Shaping a minibinder against ribosomal protein L38

The target is 60S ribosomal protein L38 from flowering plants (Mesangiospermae): MPKQIHEIKDFLLTARRKDARSVRIKRTKDAVKFKVRCSKYLYTLCVFDADKANKLKQSLPPGPCLHFIHLFHY

The starting binder has 89 residues: SSEEEEEDEILLRLLIKFHETYAALQGAEEEDEEEYDYEIEFSAEEFNEILDMMMEIMKLLSKRLGRPLSDEDIDFIAKMFAEIFKRRQ

Computed backbone of the complex, before any changes:
Amino acid sequence: MPKQIHEIKDFLLTARRKDARSVRIKRTKDAVKFKVRCSKYLYTLCVFDADKANKLKQSLPPGPCLHFIHLFHY
Amino acid sequence: SSEEEEEDEILLRLLIKFHETYAALQGAEEEDEEEYDYEIEFSAEEFNEILDMMMEIMKLLSKRLGRPLSDEDIDFIAKMFAEIFKRRQ
Repeated sequence: MPKQIHEIKDFLLTARRKDARSVRIKRTKDAVKFKVRCSKYLYTLCVFDADKANKLKQSLPPGPCLHFIHLFHY
Repeated sequence: SSEEEEEDEILLRLLIKFHETYAALQGAEEEDEEEYDYEIEFSAEEFNEILDMMMEIMKLLSKRLGRPLSDEDIDFIAKMFAEIFKRRQ
């Protein structure tokens, strides 16, 4: 059962856990997902790419995603 | 603390740019951009090794420059790590 991570710090700490086995980084159409596989759960941090989102298919996801605008915008 | 949060955000930006650069180096040259999905998998040990190296270089460069890292600095570091990781394969 996947678990959502909401903060970058928590994702990094989860990857440091002794029971962390692997990390996957996947780019999707409008987000980058960071997944760390632990013994019980798969933990996912989602970073939403607002630049790739368009009006026709996307509203910003509530709560769990970080925004590329926050990370990369000037 | 807010200093740790800023470093974590820069580290995440590095990881995203590293992923993008590494995919390009591996020949992820699909013609259809709309369907482009690229997944990279690391063991937790590999991932944490990369994280430690990225954090060390971020700190050294920022301290040496006396300023926060720019997008160009982050892009340079990401390219460097993508090349290093490619050679380890």

On the target, the site joins a helix, running through Ile8, Phe11, Leu12, Ala15 and Arg16, to a sheet that includes Val32 and Phe34. The binder lays a short strand along the target's Arg21 to Arg27 and brings its first two helices against the neighbouring surface. Every structure here is computed, and every verdict on binding is a prediction drawn from a modelled interface. We compare each design with the baseline, the best one so far.

We begin with histidine in place of the binder's Phe47, in its second helix. The design ranks far worse. Phenylalanine rests against the target's Phe11, Ala15 and Val23, whereas with histidine the binder cannot be placed reliably. A smaller, polar ring probably suits this greasy patch poorly.

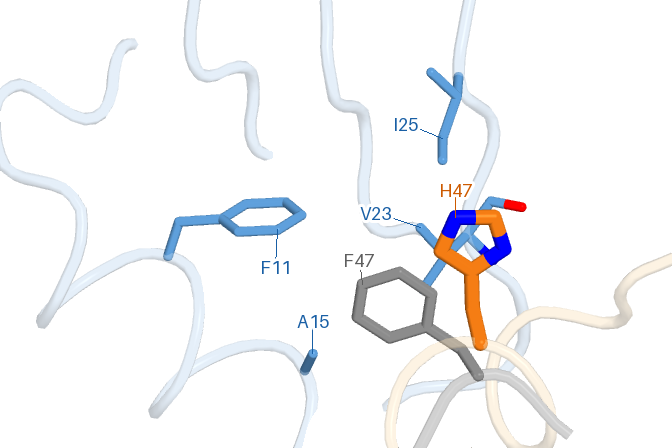
Histidine in place of Phe47, overlaid on the earlier pose by the target's Phe11, Ala15, Val23 and Ile25, with the old side chain gray, the new one orange and target residues blue. These views use one predicted model apiece and draw its polar contacts as dashes; some don't hold up in repeat predictions, and the text doesn't count them.

On the binder's strand, glutamine in place of Glu39 leaves predicted binding about the same. Glutamine still lies against the target's Arg24 and Lys26 but, being neutral, loses the salt bridge to Arg24. That charge pair seems dispensable.

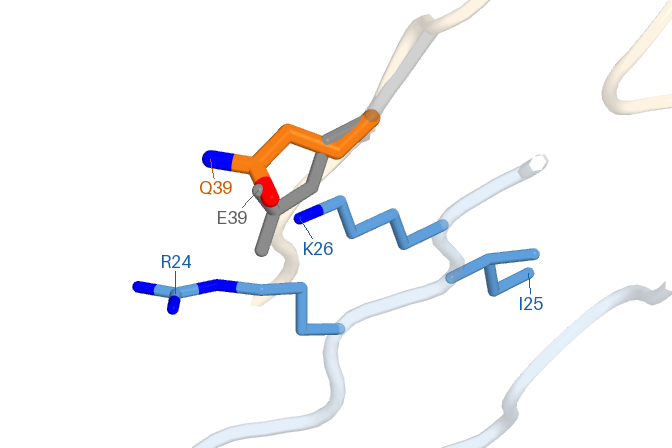
Glutamine in place of Glu39, with the target's Arg24, Ile25 and Lys26.

Now take alanine in place of Leu12, in the binder's first helix, together with threonine in place of its loop residue Glu34. The pair is predicted to impair binding. Leucine reaches the target's Ile8, Phe34, Leu45 and Leu71, while alanine reaches only Ile8. Threonine gives up a faint contact with the target's Lys29. Lost hydrophobic packing is a plausible cause, though the mutations are not tested separately.

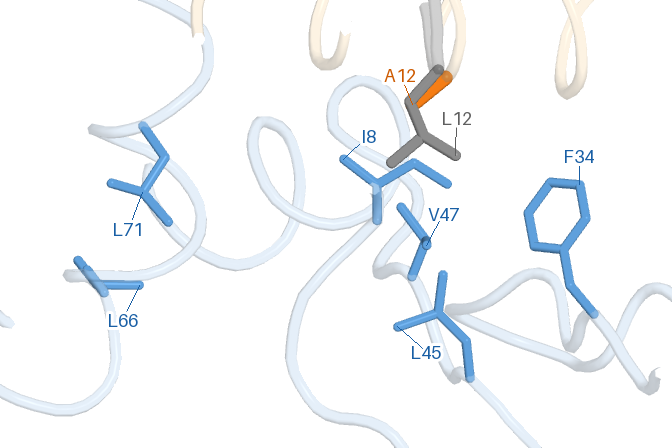
Alanine in place of Leu12, with the target's Ile8, Phe34, Leu45 and Leu71.

With threonine in place of Ser43, on the binder's strand, the ranking holds steady. Either residue only grazes the target's Arg21 and Ser22, so the extra methyl group appears to have little to do.

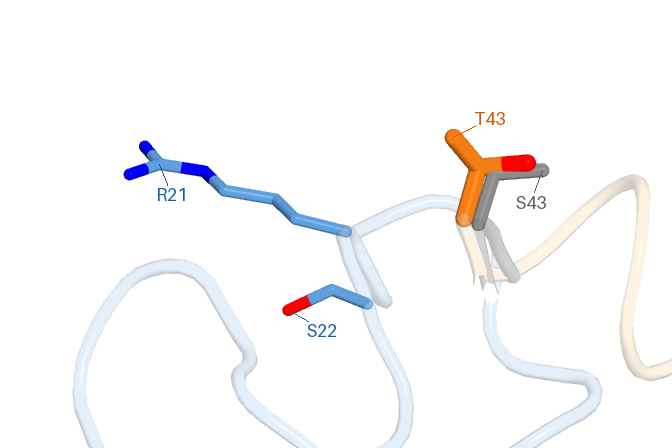
Threonine in place of Ser43, with the target's Arg21 and Ser22.

Tyrosine in place of Lys17, in the first helix, makes no real difference to the modelled interface. Lysine brushes the target's Phe72, and the aromatic ring finds no lasting partner.

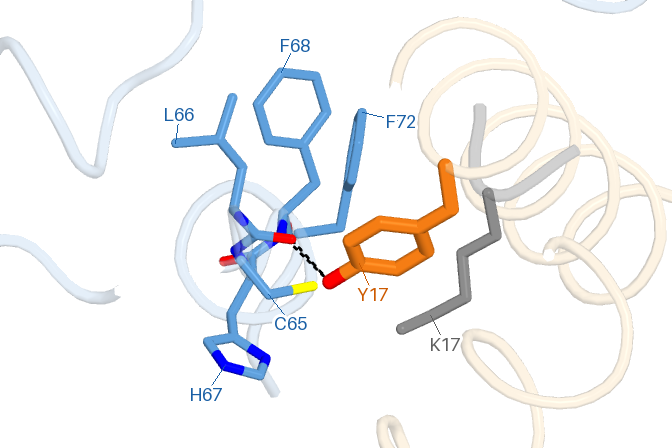
Tyrosine in place of Lys17, with the target's Leu66, Phe68 and Phe72.

In the binder's third helix, asparagine in place of Asp71 ranks level with the baseline. Aspartate's hydrogen bond to the target's terminal Tyr74 disappears, which suggests that it contributes little.

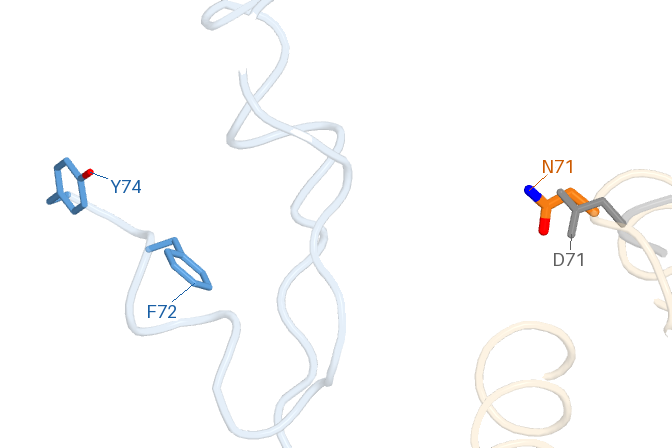
Asparagine in place of Asp71, with the target's Phe72 and Tyr74.

Lysine in place of the binder's Glu34 leaves predicted binding unchanged. The charge is reversed, but glutamate only skims the target's Lys29 and lysine makes no stable contact, so there is probably little to disturb.

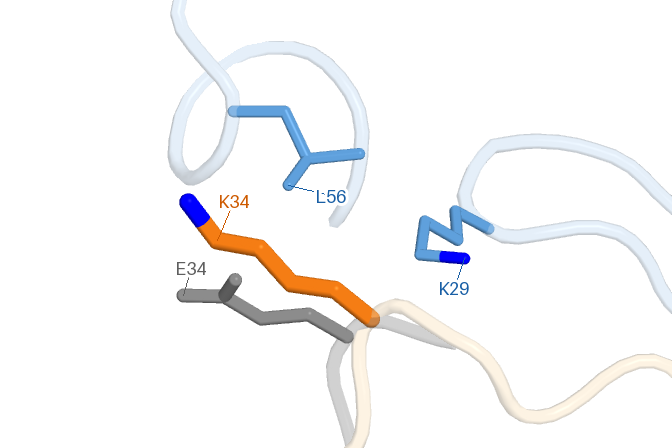
Lysine in place of Glu34, with the target's Lys29 and Leu56.

With valine in place of Ile16, in the first helix, the modelled interface deteriorates. Isoleucine nestles among the target's Val32, Phe34, Phe68 and Phe72. Valine, one carbon shorter, keeps Phe34 and Phe72 but loses the others. Both residues are hydrophobic and branched, so reach is the likely difference.

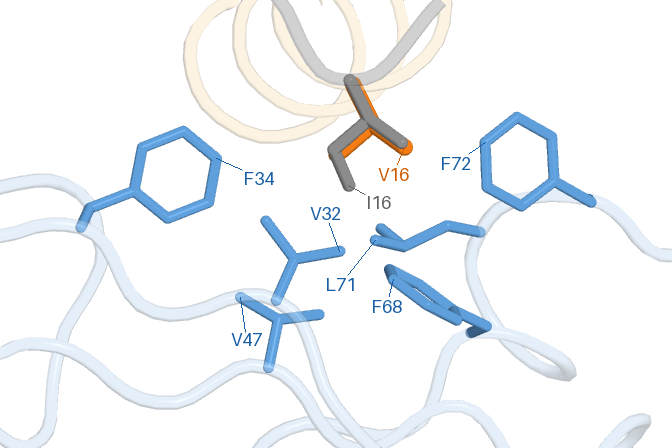
Valine in place of Ile16, with the target's Val32, Phe34, Phe68 and Phe72.

Arginine in place of the binder's Lys17 ranks about the same. It retains the positive charge but loses the light touch on the target's Phe72. With tyrosine also tolerated, this position seems peripheral.

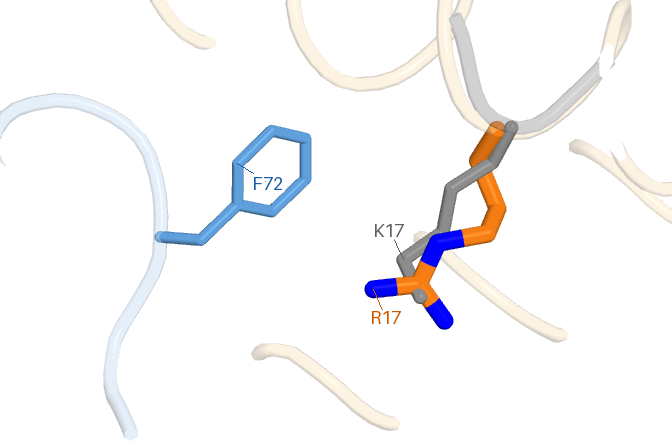
Arginine in place of Lys17, with the target's Phe72.

Phenylalanine in place of Tyr38, just before the binder's strand, is predicted to improve binding. The mutation removes a hydroxyl group and preserves the backbone hydrogen bond to the target's Arg27, while the binder's Glu39 loses its salt bridge to the target's Arg24. These contacts do not explain the gain. We carry Phe38 forward in the new baseline.

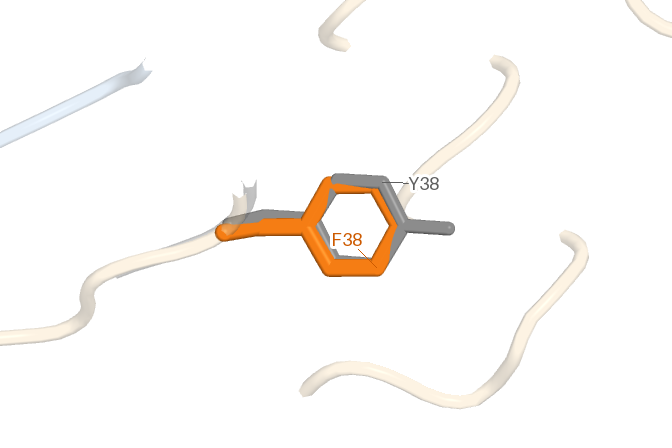
Phenylalanine in place of Tyr38, with no target residue close enough to draw.

On this background, lysine in place of the binder's Glu34 has no appreciable effect on the ranking. Neither side chain engages the target, although the binder's nearby Tyr36 now leans on the target's Thr28 and Lys29.

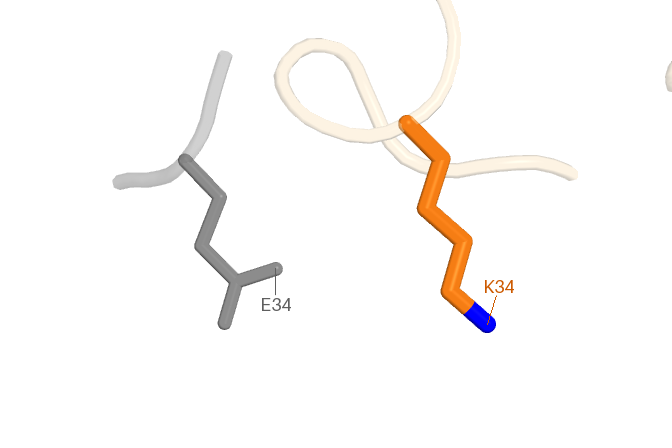
Lysine in place of Glu34, with the old binder overlaid on the new pose and no target residue in range.

Asparagine in place of Asp8, in the first helix, is predicted to bind about as well as the baseline. These similarly shaped residues both sit against the target's Ile8 and Leu12, a contact that seems not to need a charge.

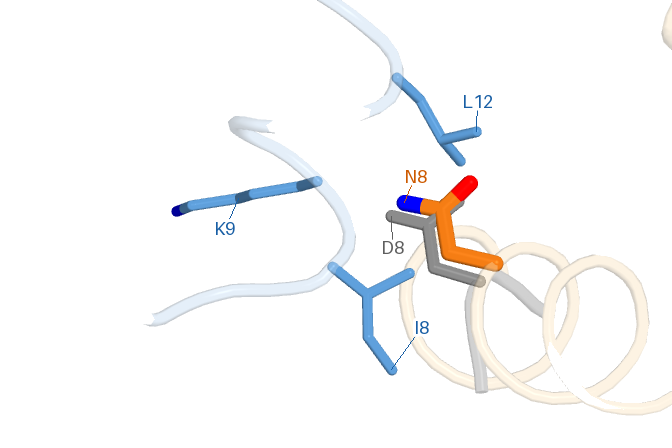
Asparagine in place of Asp8, with the target's Ile8, Lys9 and Leu12.

Next come glutamate in place of the binder's loop residue Asp37 and leucine in place of Ile50 in its second helix. The ranking hardly moves. The longer glutamate keeps aspartate's contact with the target's Lys26, adds a salt bridge to it and reaches Thr28. Position 50 stays clear of the target either way. A new charge pair thus need not improve a design.

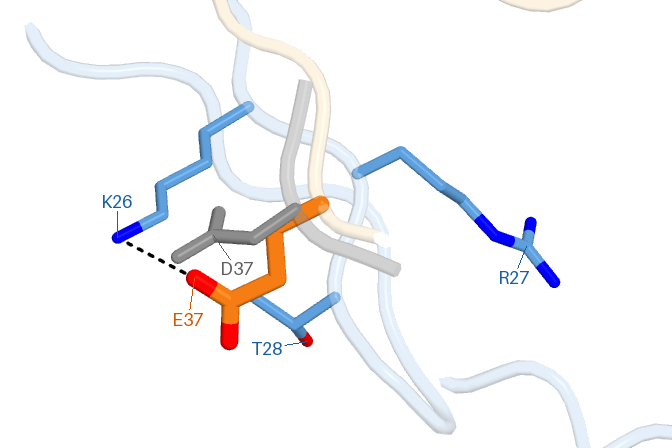
Glutamate in place of Asp37, with the target's Lys26, Arg27 and Thr28.

For methionine in place of Glu9, in the first helix, predicted binding stays level. The uncharged side chain keeps the target's Leu71 and exchanges Ile8 for His70, apparently an even trade.

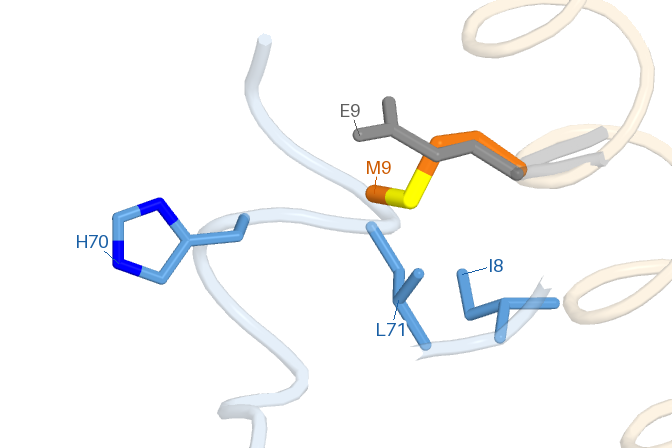
Methionine in place of Glu9, with the target's Ile8, His70 and Leu71.

Now we combine asparagine in place of the binder's Asp8 with methionine in place of Phe42 on its strand. The modelled interface improves. Asn8 withdraws to glancing contacts with the target's Ile8, Lys9 and Leu12. Met42 keeps the backbone hydrogen bond to the target's Val23 but loses phenylalanine's contact with Ile25. The binder's Phe47 newly meets the target's Leu12, while some first-helix contacts fade.

Flexible methionine may let the neighbouring side chains settle differently. Asn8 alone changed little, which points to Met42 or to the combination, but methionine is never tried by itself. Both mutations join the baseline.

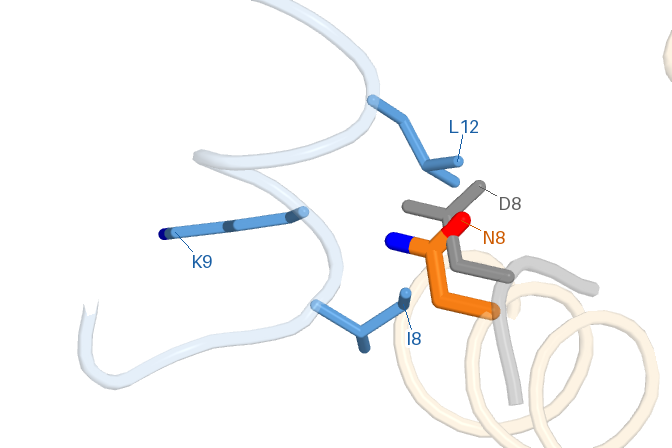
Asparagine in place of Asp8, with the target's Ile8, Lys9 and Leu12.

A design with tryptophan in place of the binder's Leu12 and glutamine in place of its Phe38 is predicted to bind far more weakly. Tryptophan touches the target's Ile8, Phe34 and Val47, as leucine does, and glutamine keeps the backbone bond to Arg27, yet the binder's pose shifts. The bulky ring may crowd the interface, or losing the aromatic residue at 38 may unsettle the loop. We cannot tell which.

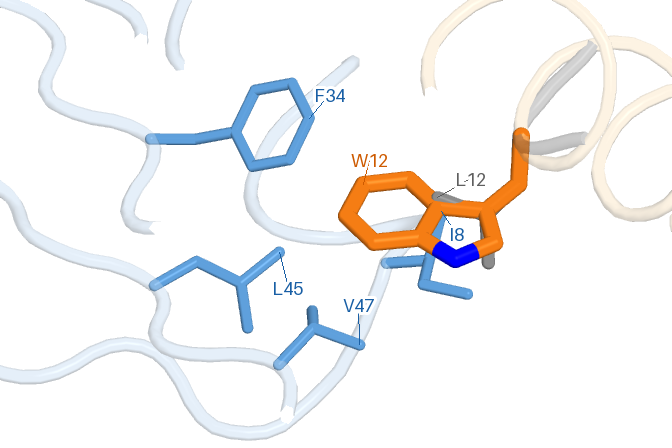
Tryptophan in place of Leu12, with the old binder overlaid on the new pose and the target's Ile8, Phe34, Leu45 and Val47.

Lysine in place of the binder's Glu34, tried on the current baseline, ranks no differently. Neither residue holds a contact with the target, so the charge here appears unimportant.

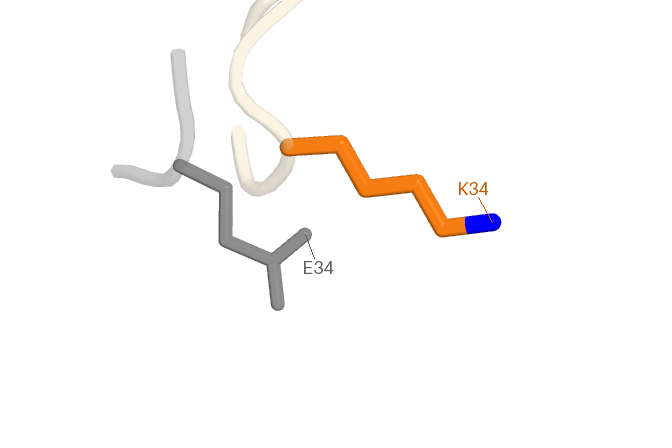
Lysine in place of Glu34, with no target residue near enough to show.

Arginine in place of Lys59, in the second helix, leaves the modelled interface about as good as before. One positive side chain replaces another, and neither has a steady partner on the target.

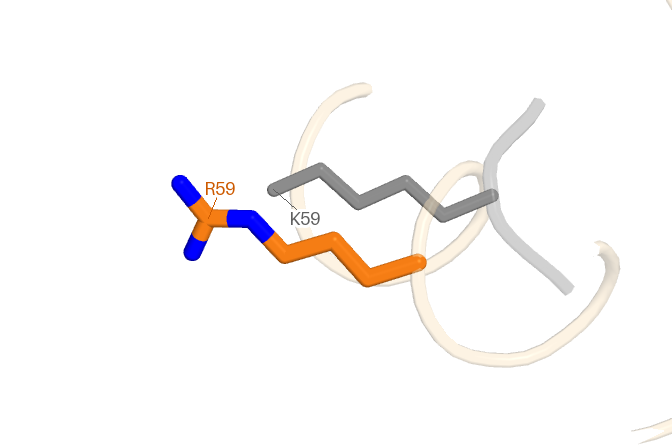
Arginine in place of Lys59, with no target residue close enough to draw.

The best design overall carries Asn8, Phe38 and Met42. It ranks far better than the start, and its interface is predicted with confidence.

Its sequence is: SSEEEEENEILLRLLIKFHETYAALQGAEEEDEEEYDFEIEMSAEEFNEILDMMMEIMKLLSKRLGRPLSDEDIDFIAKMFAEIFKRRQ

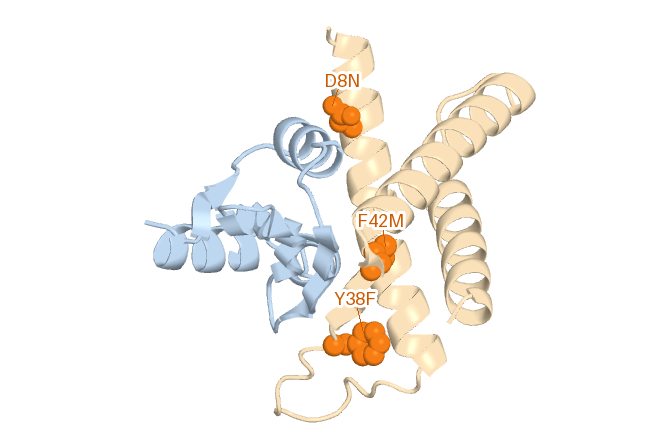
The final complex, with the target pale blue, the binder pale orange and the side chains that differ from the start as orange spheres.

So what does this target want? The predictions favor a strand flanked by well-fitted hydrophobic side chains. Binder residues 38, 40, 42 and 44 make backbone hydrogen bonds to the target's Arg27, Ile25, Val23 and Arg21. Phenylalanine is preferred to tyrosine at 38, and methionine at 42 does well alongside Asn8. The binder's Phe47 covers the target's Phe11, Leu12, Ala15 and Val23, while its Leu12, Leu15 and Ile16 gather around the target's Phe34.

Around that core, the binder's His19 and Asn48 bond to the target's backbone, and its Glu41 and Asp52 pair with the target's Arg24 and Arg16, although none of these binder residues was varied. Mutations at binder positions 9, 17, 34, 39, 43, 59 and 71 make little predicted difference on their own. The models favor keeping the hydrophobic fit intact: avoid a polar ring at 47 or a shorter side chain at 16, and be wary of shrinking or enlarging the binder's Leu12, since both designs that did so, each with a second mutation, ranked worse.